The target is a VOC domain-containing protein.

Target sequence: MSSSTPKFLSVAPVFSTTDLDRWLNHYKALGFAIRHHGDIYGFATRENVSIHVLVNANHDPLTTAGCAYIYVDDAKALHQAWSAVETGRNVAPVDTDYGLCEGAHLDPDNNLIRYGSRLDVVPEKQ

Starting binder: MTREELIEEIEDFIRDFFKRKGNIYPSIAAVFNLWATLREANPSLGGMSFPEFAALFDEVFDRLLAEQ

Structure prediction before any mutation:
Amino acid sequence: MSSSTPKFLSVAPVFSTTDLDRWLNHYKALGFAIRHHGDIYGFATRENVSIHVLVNANHDPLTTAGCAYIYVDDAKALHQAWSAVETGRNVAPVDTDYGLCEGAHLDPDNNLIRYGSRLDVVPEKQ
Amino acid sequence: MTREELIEEIEDFIRDFFKRKGNIYPSIAAVFNLWATLREANPSLGGMSFPEFAALFDEVFDRLLAEQ
Repeated sequence: MSSSTPKFLSVAPVFSTTDLDRWLNHYKALGFAIRHHGDIYGFATRENVSIHVLVNANHDPLTTAGCAYIYVDDAKALHQAWSAVETGRNVAPVDTDYGLCEGAHLDPDNNLIRYGSRLDVVPEKQ
Repeated sequence: MTREELIEEIEDFIRDFFKRKGNIYPSIAAVFNLWATLREANPSLGGMSFPEFAALFDEVFDRLLAEQ
């Protein structure tokens, strides 16, 4: 009889914020679909990526900010799109020696999204 | 920027952090912000990846923590 091993299905990093609506509105501006769960928990989803957030009155950007890495198909295009958002900090993508074009975004709570696309995958122009 | 100058910038950041927050490790986002800020101000750092920077940061952090 073969045994069934439980499968991992996905991962959702949980970020911290002191202001749930501000966090959710920021992620909506980044192009995520947003959803509340009560007053202290939220969700930001885009394609197969989900980020959660928990309200934490003791959140300190220098110590409790979270980090996630998102693989994307085109880091430069994402940077261009996210640079139109007026809050947060964007770090322009650079080509790395480990095969990725990588950029980053820091949200208003200083949670870090690093993102990368493979260097051998470029957008087809038209 | 020389490696010695980079180490001094990291030391300054960590000493200031210890004063403000105590002898604890900063968030990954804080370390990343330092790296990004130093690269923006010093184009000669353009070849140093974040993993390489983080490794140097950890070495300096451990040394300064031991001196506390």

Every structure and binding outcome described here is a computer prediction, and none has been measured.

## Trial 1: K19R

K19, in the binder's first helix, has no steady contact with the target. Would K19R improve predicted binding?

No, it is a sideways move, and we keep the starting design. R19 finds no lasting partner either, so one positive side chain probably serves as well as another. Elsewhere, binder K21 loses contact with target L62, and binder N33 loses its hydrogen bond to target N110, at no apparent cost.

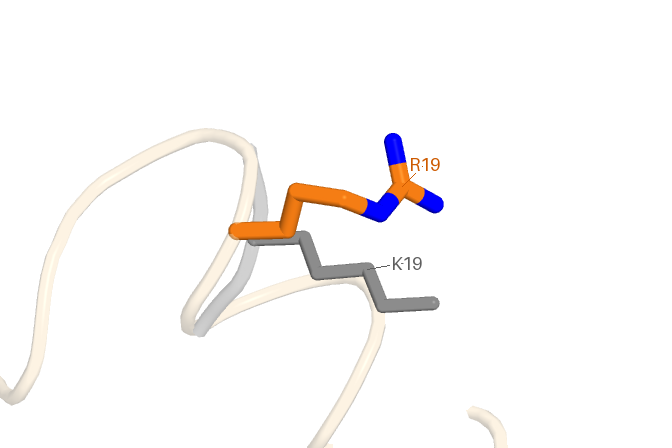
K19R, with no target residue near enough to draw; close-ups show the old side chain in gray, the new in orange and target residues in blue. Each close-up shows one of several predicted models, with close polar atoms joined by dashes; the text goes by what most predictions agree on, which may be fewer bonds.

## Trial 2: W35Y

W35, in the binder's second helix, makes no consistent target contact. Imagine a version differing only by W35Y: how would its predicted affinity compare?

It comes out higher, and this becomes the best design so far. Y35 only grazes target V94, but binder R39 now rests against V94 and binder F50 against target R114. The smaller ring may let its neighbors settle closer to the target.

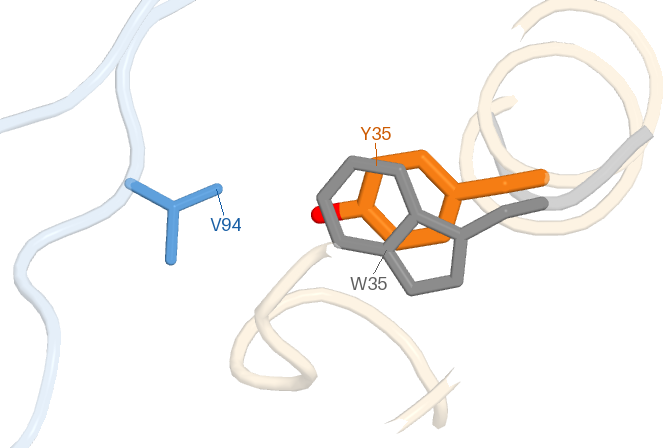
W35Y beside target V94.

## Trial 3: I28E

I28, at the start of the second helix, lies against target C67. Suppose we introduce I28E: is binding predicted to drop?

No, it is predicted to rise, and we carry E28 forward with Y35. Glutamate still touches C67, while binder R39 slips off V94. The contacts do not explain the gain, though a negative charge may suit a surface that includes target R114.

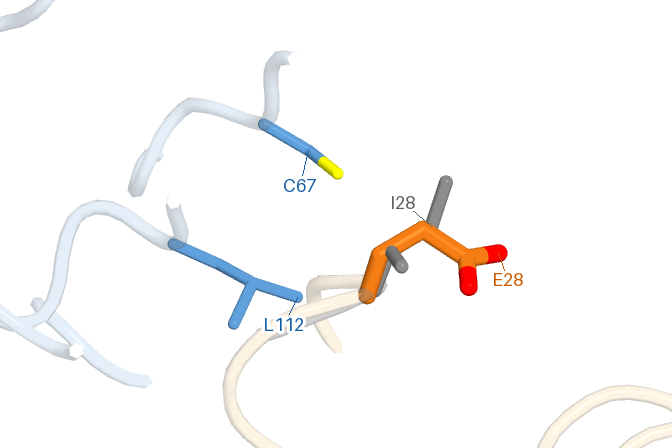
I28E with target C67 and L112.

## Trial 4: S27L

Binder S27 sits in the loop before the second helix. It hydrogen-bonds to the backbone of target P61 and L62, forms a backbone-to-backbone bond with L62, and touches T63. Should we worry about S27L?

Yes, predicted binding is far worse, and S27 stays. No convincing bound arrangement emerges. Leucine lacks serine's hydroxyl and is much bulkier, so it may push apart two backbones that need to lie close.

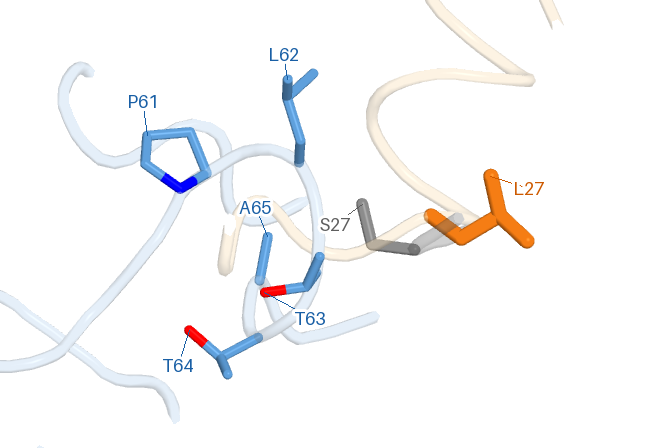
S27L laid onto the earlier design's pose, with target residues P61 through A65.

## Trial 5: A29K

A29, in the binder's second helix, rests against target N110. Would A29K give a better predicted binder than the best design so far?

No, it is a large setback, and we keep alanine. The binder can no longer be placed on the target with confidence. A spot that fits a methyl group probably has no room for a long chain, or leaves its charge shielded from water.

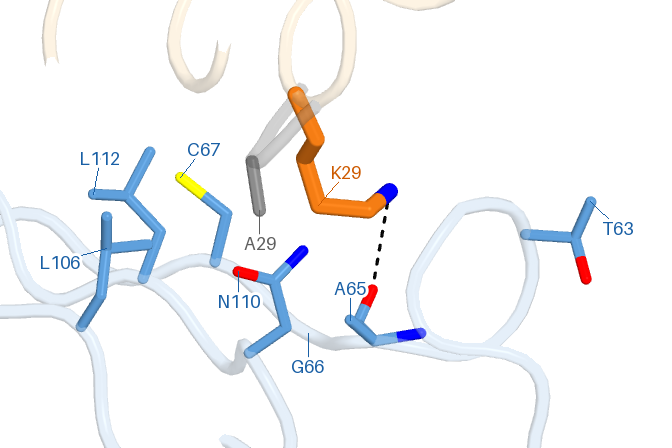
A29K among target T63, A65, C67, L106, N110 and L112.

## Trial 6: A36L

Further along that helix, A36 touches target V91. Picture the same binder with A36L: where does its predicted affinity land?

Lower, so A36 remains. Leucine reaches target R89 as well as V91, and binder F17 picks up target L62. But binder F32 leaves R114, N33 leaves L106, and T37 loses its hydrogen bond to R89. The extra bulk seems to prop the helix away from the target's strands, trading a local gain for wider losses.

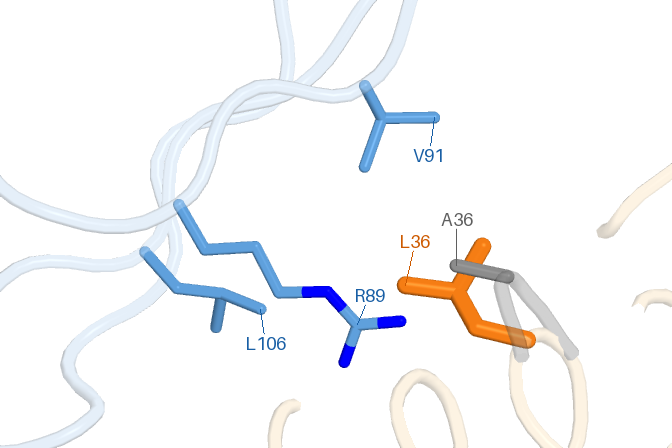
A36L with target R89, V91 and L106.

## Trial 7: F32K

F32, in the binder's second helix, lies across target V91, A104, L112 and R114. Assume we make F32K: does predicted binding fall?

Yes, steeply, and we leave F32 in place. The variant has no reliable docked position. This patch of the target's strands is mostly nonpolar, so lysine probably brings a charge into greasy surroundings, with a like charge on R114 nearby.

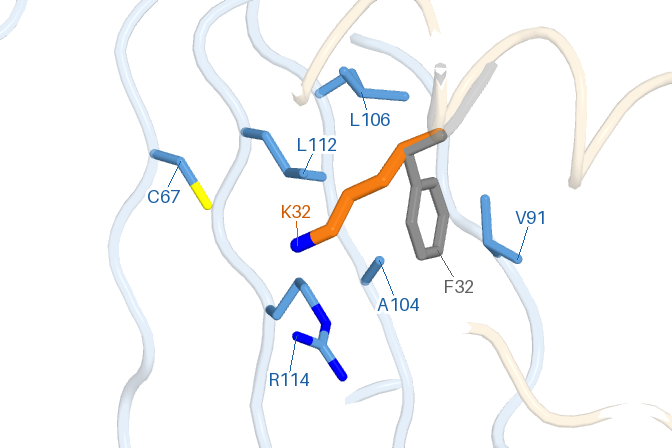
F32K laid onto the earlier design's pose, with target V91, A104, L112 and R114.

## Trial 8: R20K

R20, in the binder's first helix, just brushes target L62. Is there reason to fear R20K?

No, it seems to leave predicted binding alone, and the change is not kept. Lysine preserves the charge and makes no steady target contact. The faint touch on L62 was probably worth little.

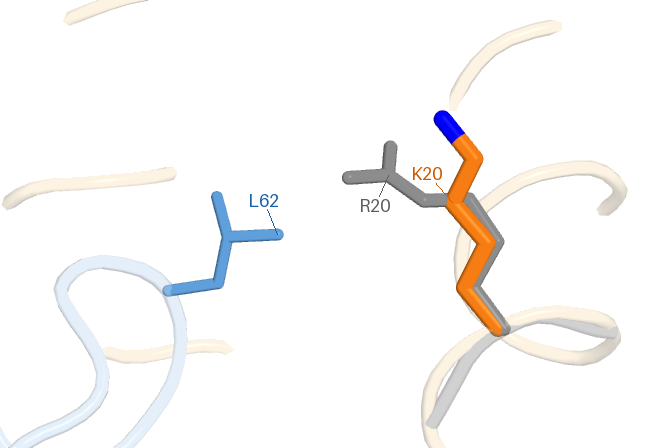
R20K near target L62.

## Trial 9: F32E

We return to binder F32 and its contacts with target V91, A104, L112 and R114. Would trading it for the opposite charge to lysine, with F32E, improve predicted binding?

No, this is a severe setback, and F32 stays. Again no trustworthy complex is predicted, although glutamate could in principle pair with R114. Since both charges fare badly, the likely trouble is lost nonpolar contact and the cost of taking a charged group out of water.

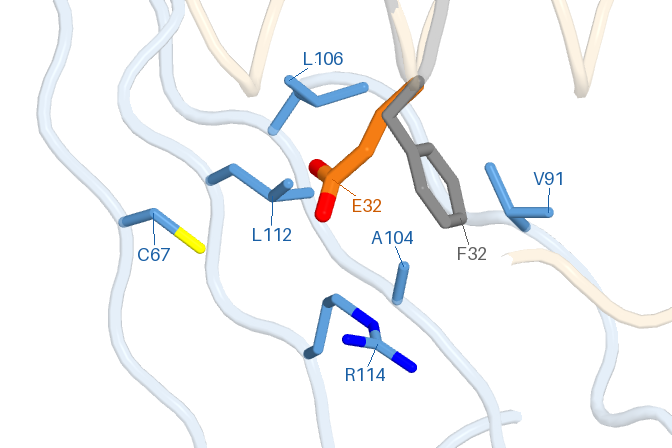
F32E laid onto the earlier design's pose, with target V91, A104, L112 and R114.

## Trial 10: S27I

Binder S27 still hydrogen-bonds to the backbone of target P61 and L62 and touches T63. Imagine S27I instead: how does the expected affinity compare?

It is far lower, so we retain serine. As with leucine, no dependable binding arrangement appears. Isoleucine branches right beside the backbone and may crowd the target loop. These two variants cannot tell us whether added bulk or the missing hydroxyl matters more.

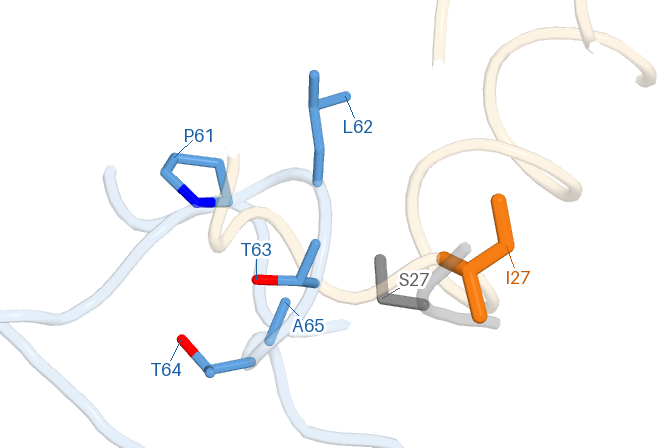
S27I laid onto the earlier design's pose, with target residues P61 through A65.

## Trial 11: A36K

Binder A36 again offers its methyl group to target V91. If we introduce A36K, is binding predicted to weaken?

Yes, greatly, and alanine stays. Lysine still touches V91 but puts its positive charge close to target R89. Binder F32 leaves R114, T37 loses its hydrogen bond to R89, and R39 loses one to the backbone of target A92. Repulsion probably adds to the crowding suspected with leucine.

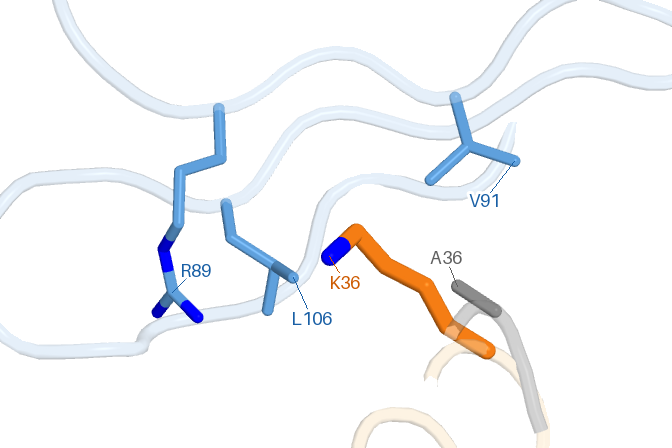
A36K with target R89, V91 and L106.

## Trial 12: S27A

Binder S27 touches target T63 and bonds to the backbone of P61 and L62 through its side chain, and to L62 through its own backbone. Should S27A worry us?

No, it is predicted to enhance binding, and A27 joins E28 and Y35 in the best design so far. Alanine gives up the hydroxyl's bonds, keeps the backbone bond to L62, and nestles against T63 and A65. The hydroxyl is thus dispensable, which suggests that size was the problem with leucine and isoleucine.

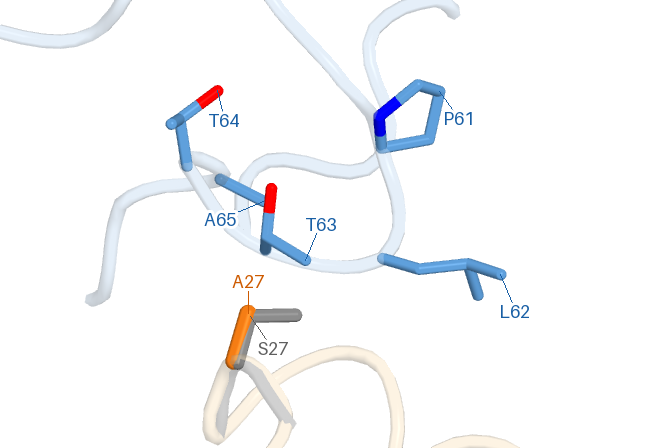
S27A with target residues P61 through A65.

## Trial 13: Y35L

Binder Y35 only skims target V94. Would switching to Y35L strengthen predicted binding?

No, it is a setback, and we keep tyrosine. Leucine has no steady target contact, and new contacts from binder F17 to target L62 and binder I24 to target T63 do not compensate. With tyrosine ahead of both tryptophan and leucine, a mid-sized ring may best support this edge of the interface, though the contacts say little about why.

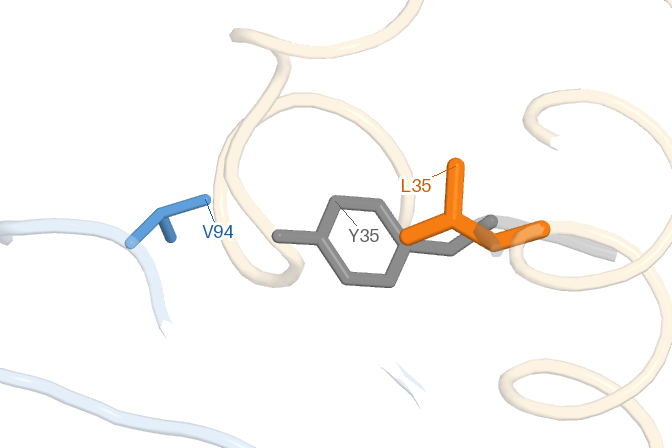
Y35L beside target V94.

## Trial 14: G46D

G46, in the loop after the binder's second helix, makes only glancing contact with target V94. Consider a version with G46D: how would its modelled affinity compare?

It is roughly unchanged, and glycine stays. Aspartate touches V94 just as lightly. This position probably faces enough water to accept a charge without gaining anything from it.

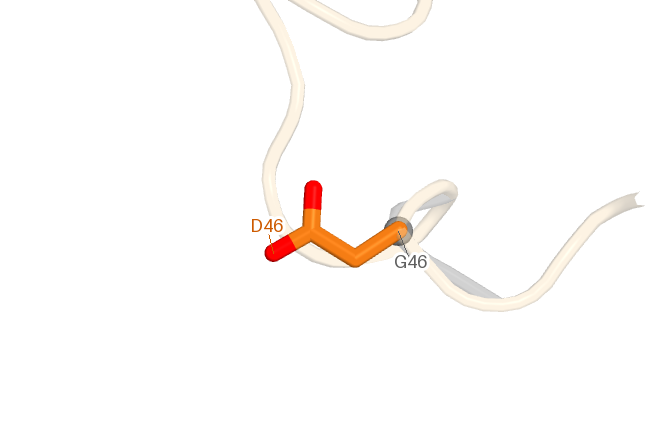
G46D, with no target residue close enough to draw.

## Trial 15: A30E

A30, in the binder's second helix, leans on target L62. Assume A30E is introduced: does predicted binding suffer?

No, it stays level, and we do not adopt the change. Glutamate keeps the L62 contact and adds a hydrogen bond to target N110, while binder F17 shifts from T63 to L62. The new bond may merely replace bonds that both partners would otherwise make with water.

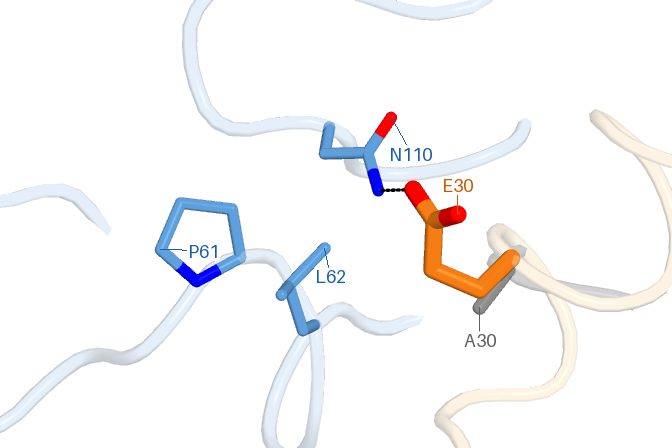
A30E with target P61, L62 and N110.

## Trial 16: F32M

Binder F32 covers target V91, A104, L112 and R114. Need we worry that F32M will wreck predicted binding?

No, binding is expected to improve, and this becomes the best design so far. Methionine covers the same residues. Around it, binder E28 moves from C67 to L112 and Y35 gains V91, while A30 leaves L62 and N33 leaves L106. Unlike lysine and glutamate, methionine keeps the patch nonpolar, and its flexible chain may fit more closely than a rigid ring.

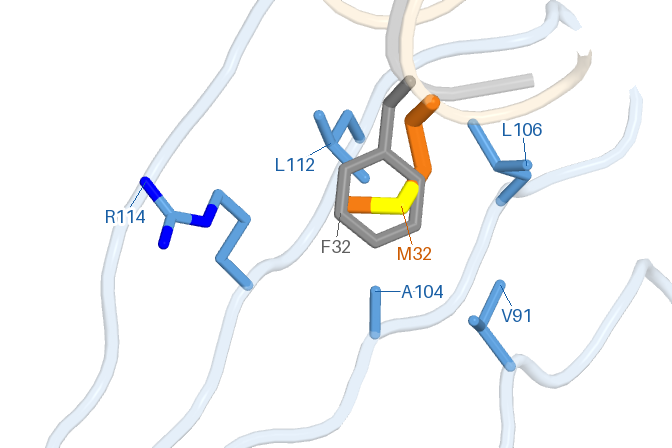
F32M with target V91, A104, L106, L112 and R114.

## Trial 17: E28Y

Binder E28 now rests on target L112 and forms a salt bridge with R114. Would E28Y improve on the predicted binding of the best design so far?

No, it is a setback, and E28 stays. Tyrosine lies against C67, giving up both L112 and the salt bridge. Glutamate has outdone isoleucine and tyrosine here, which suggests that its charge matters more than nonpolar bulk.

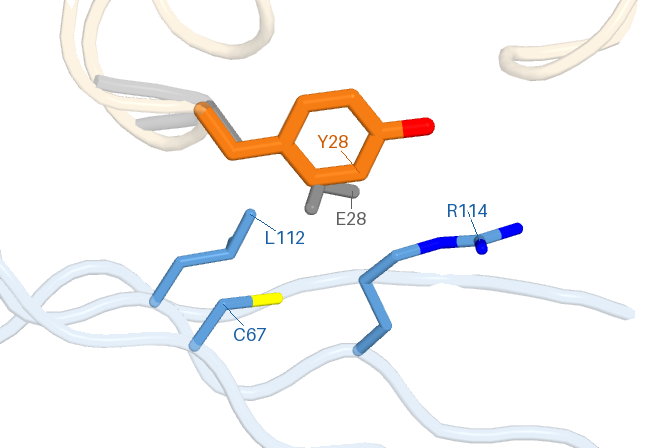
E28Y with target C67, L112 and R114.

## What the target wants

The best design overall carries S27A + I28E + F32M + W35Y. It is predicted to bind far better than the start, with a confidently modelled interface.

Final binder: MTREELIEEIEDFIRDFFKRKGNIYPAEAAVMNLYATLREANPSLGGMSFPEFAALFDEVFDRLLAEQ

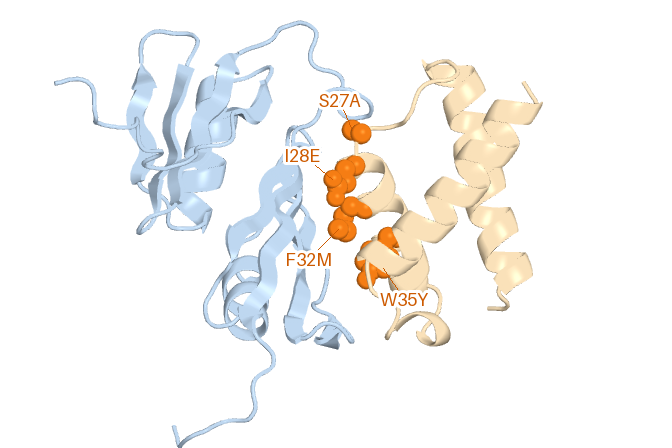
The whole final complex, with the target in pale blue, the binder in pale orange and the side chains that differ from the start as orange spheres.

The predictions favor a binder whose second helix lies close along the target's strands. Position 32 needs a nonpolar side chain over target V91, A104, L112 and R114, with methionine preferred to phenylalanine. Alanine does best at the tight spots: 27 against the loop at L62 and T63, 29 against N110, and 36 against V91. Glutamate at 28 pairs with R114, and tyrosine is the favored residue at 35, beside V91.

Polar contacts surround this core. Binder N33, T37 and E40 engage target R89, and binder K21 pairs with target D60, although no trial tests these positions directly. Binder positions 19, 20, 30 and 46 tolerate the changes tried without predicted benefit.

What the predictions disfavor is bulk at 27 or 36, lysine at 29 or 36, either charge at 32, and giving up the acid at 28.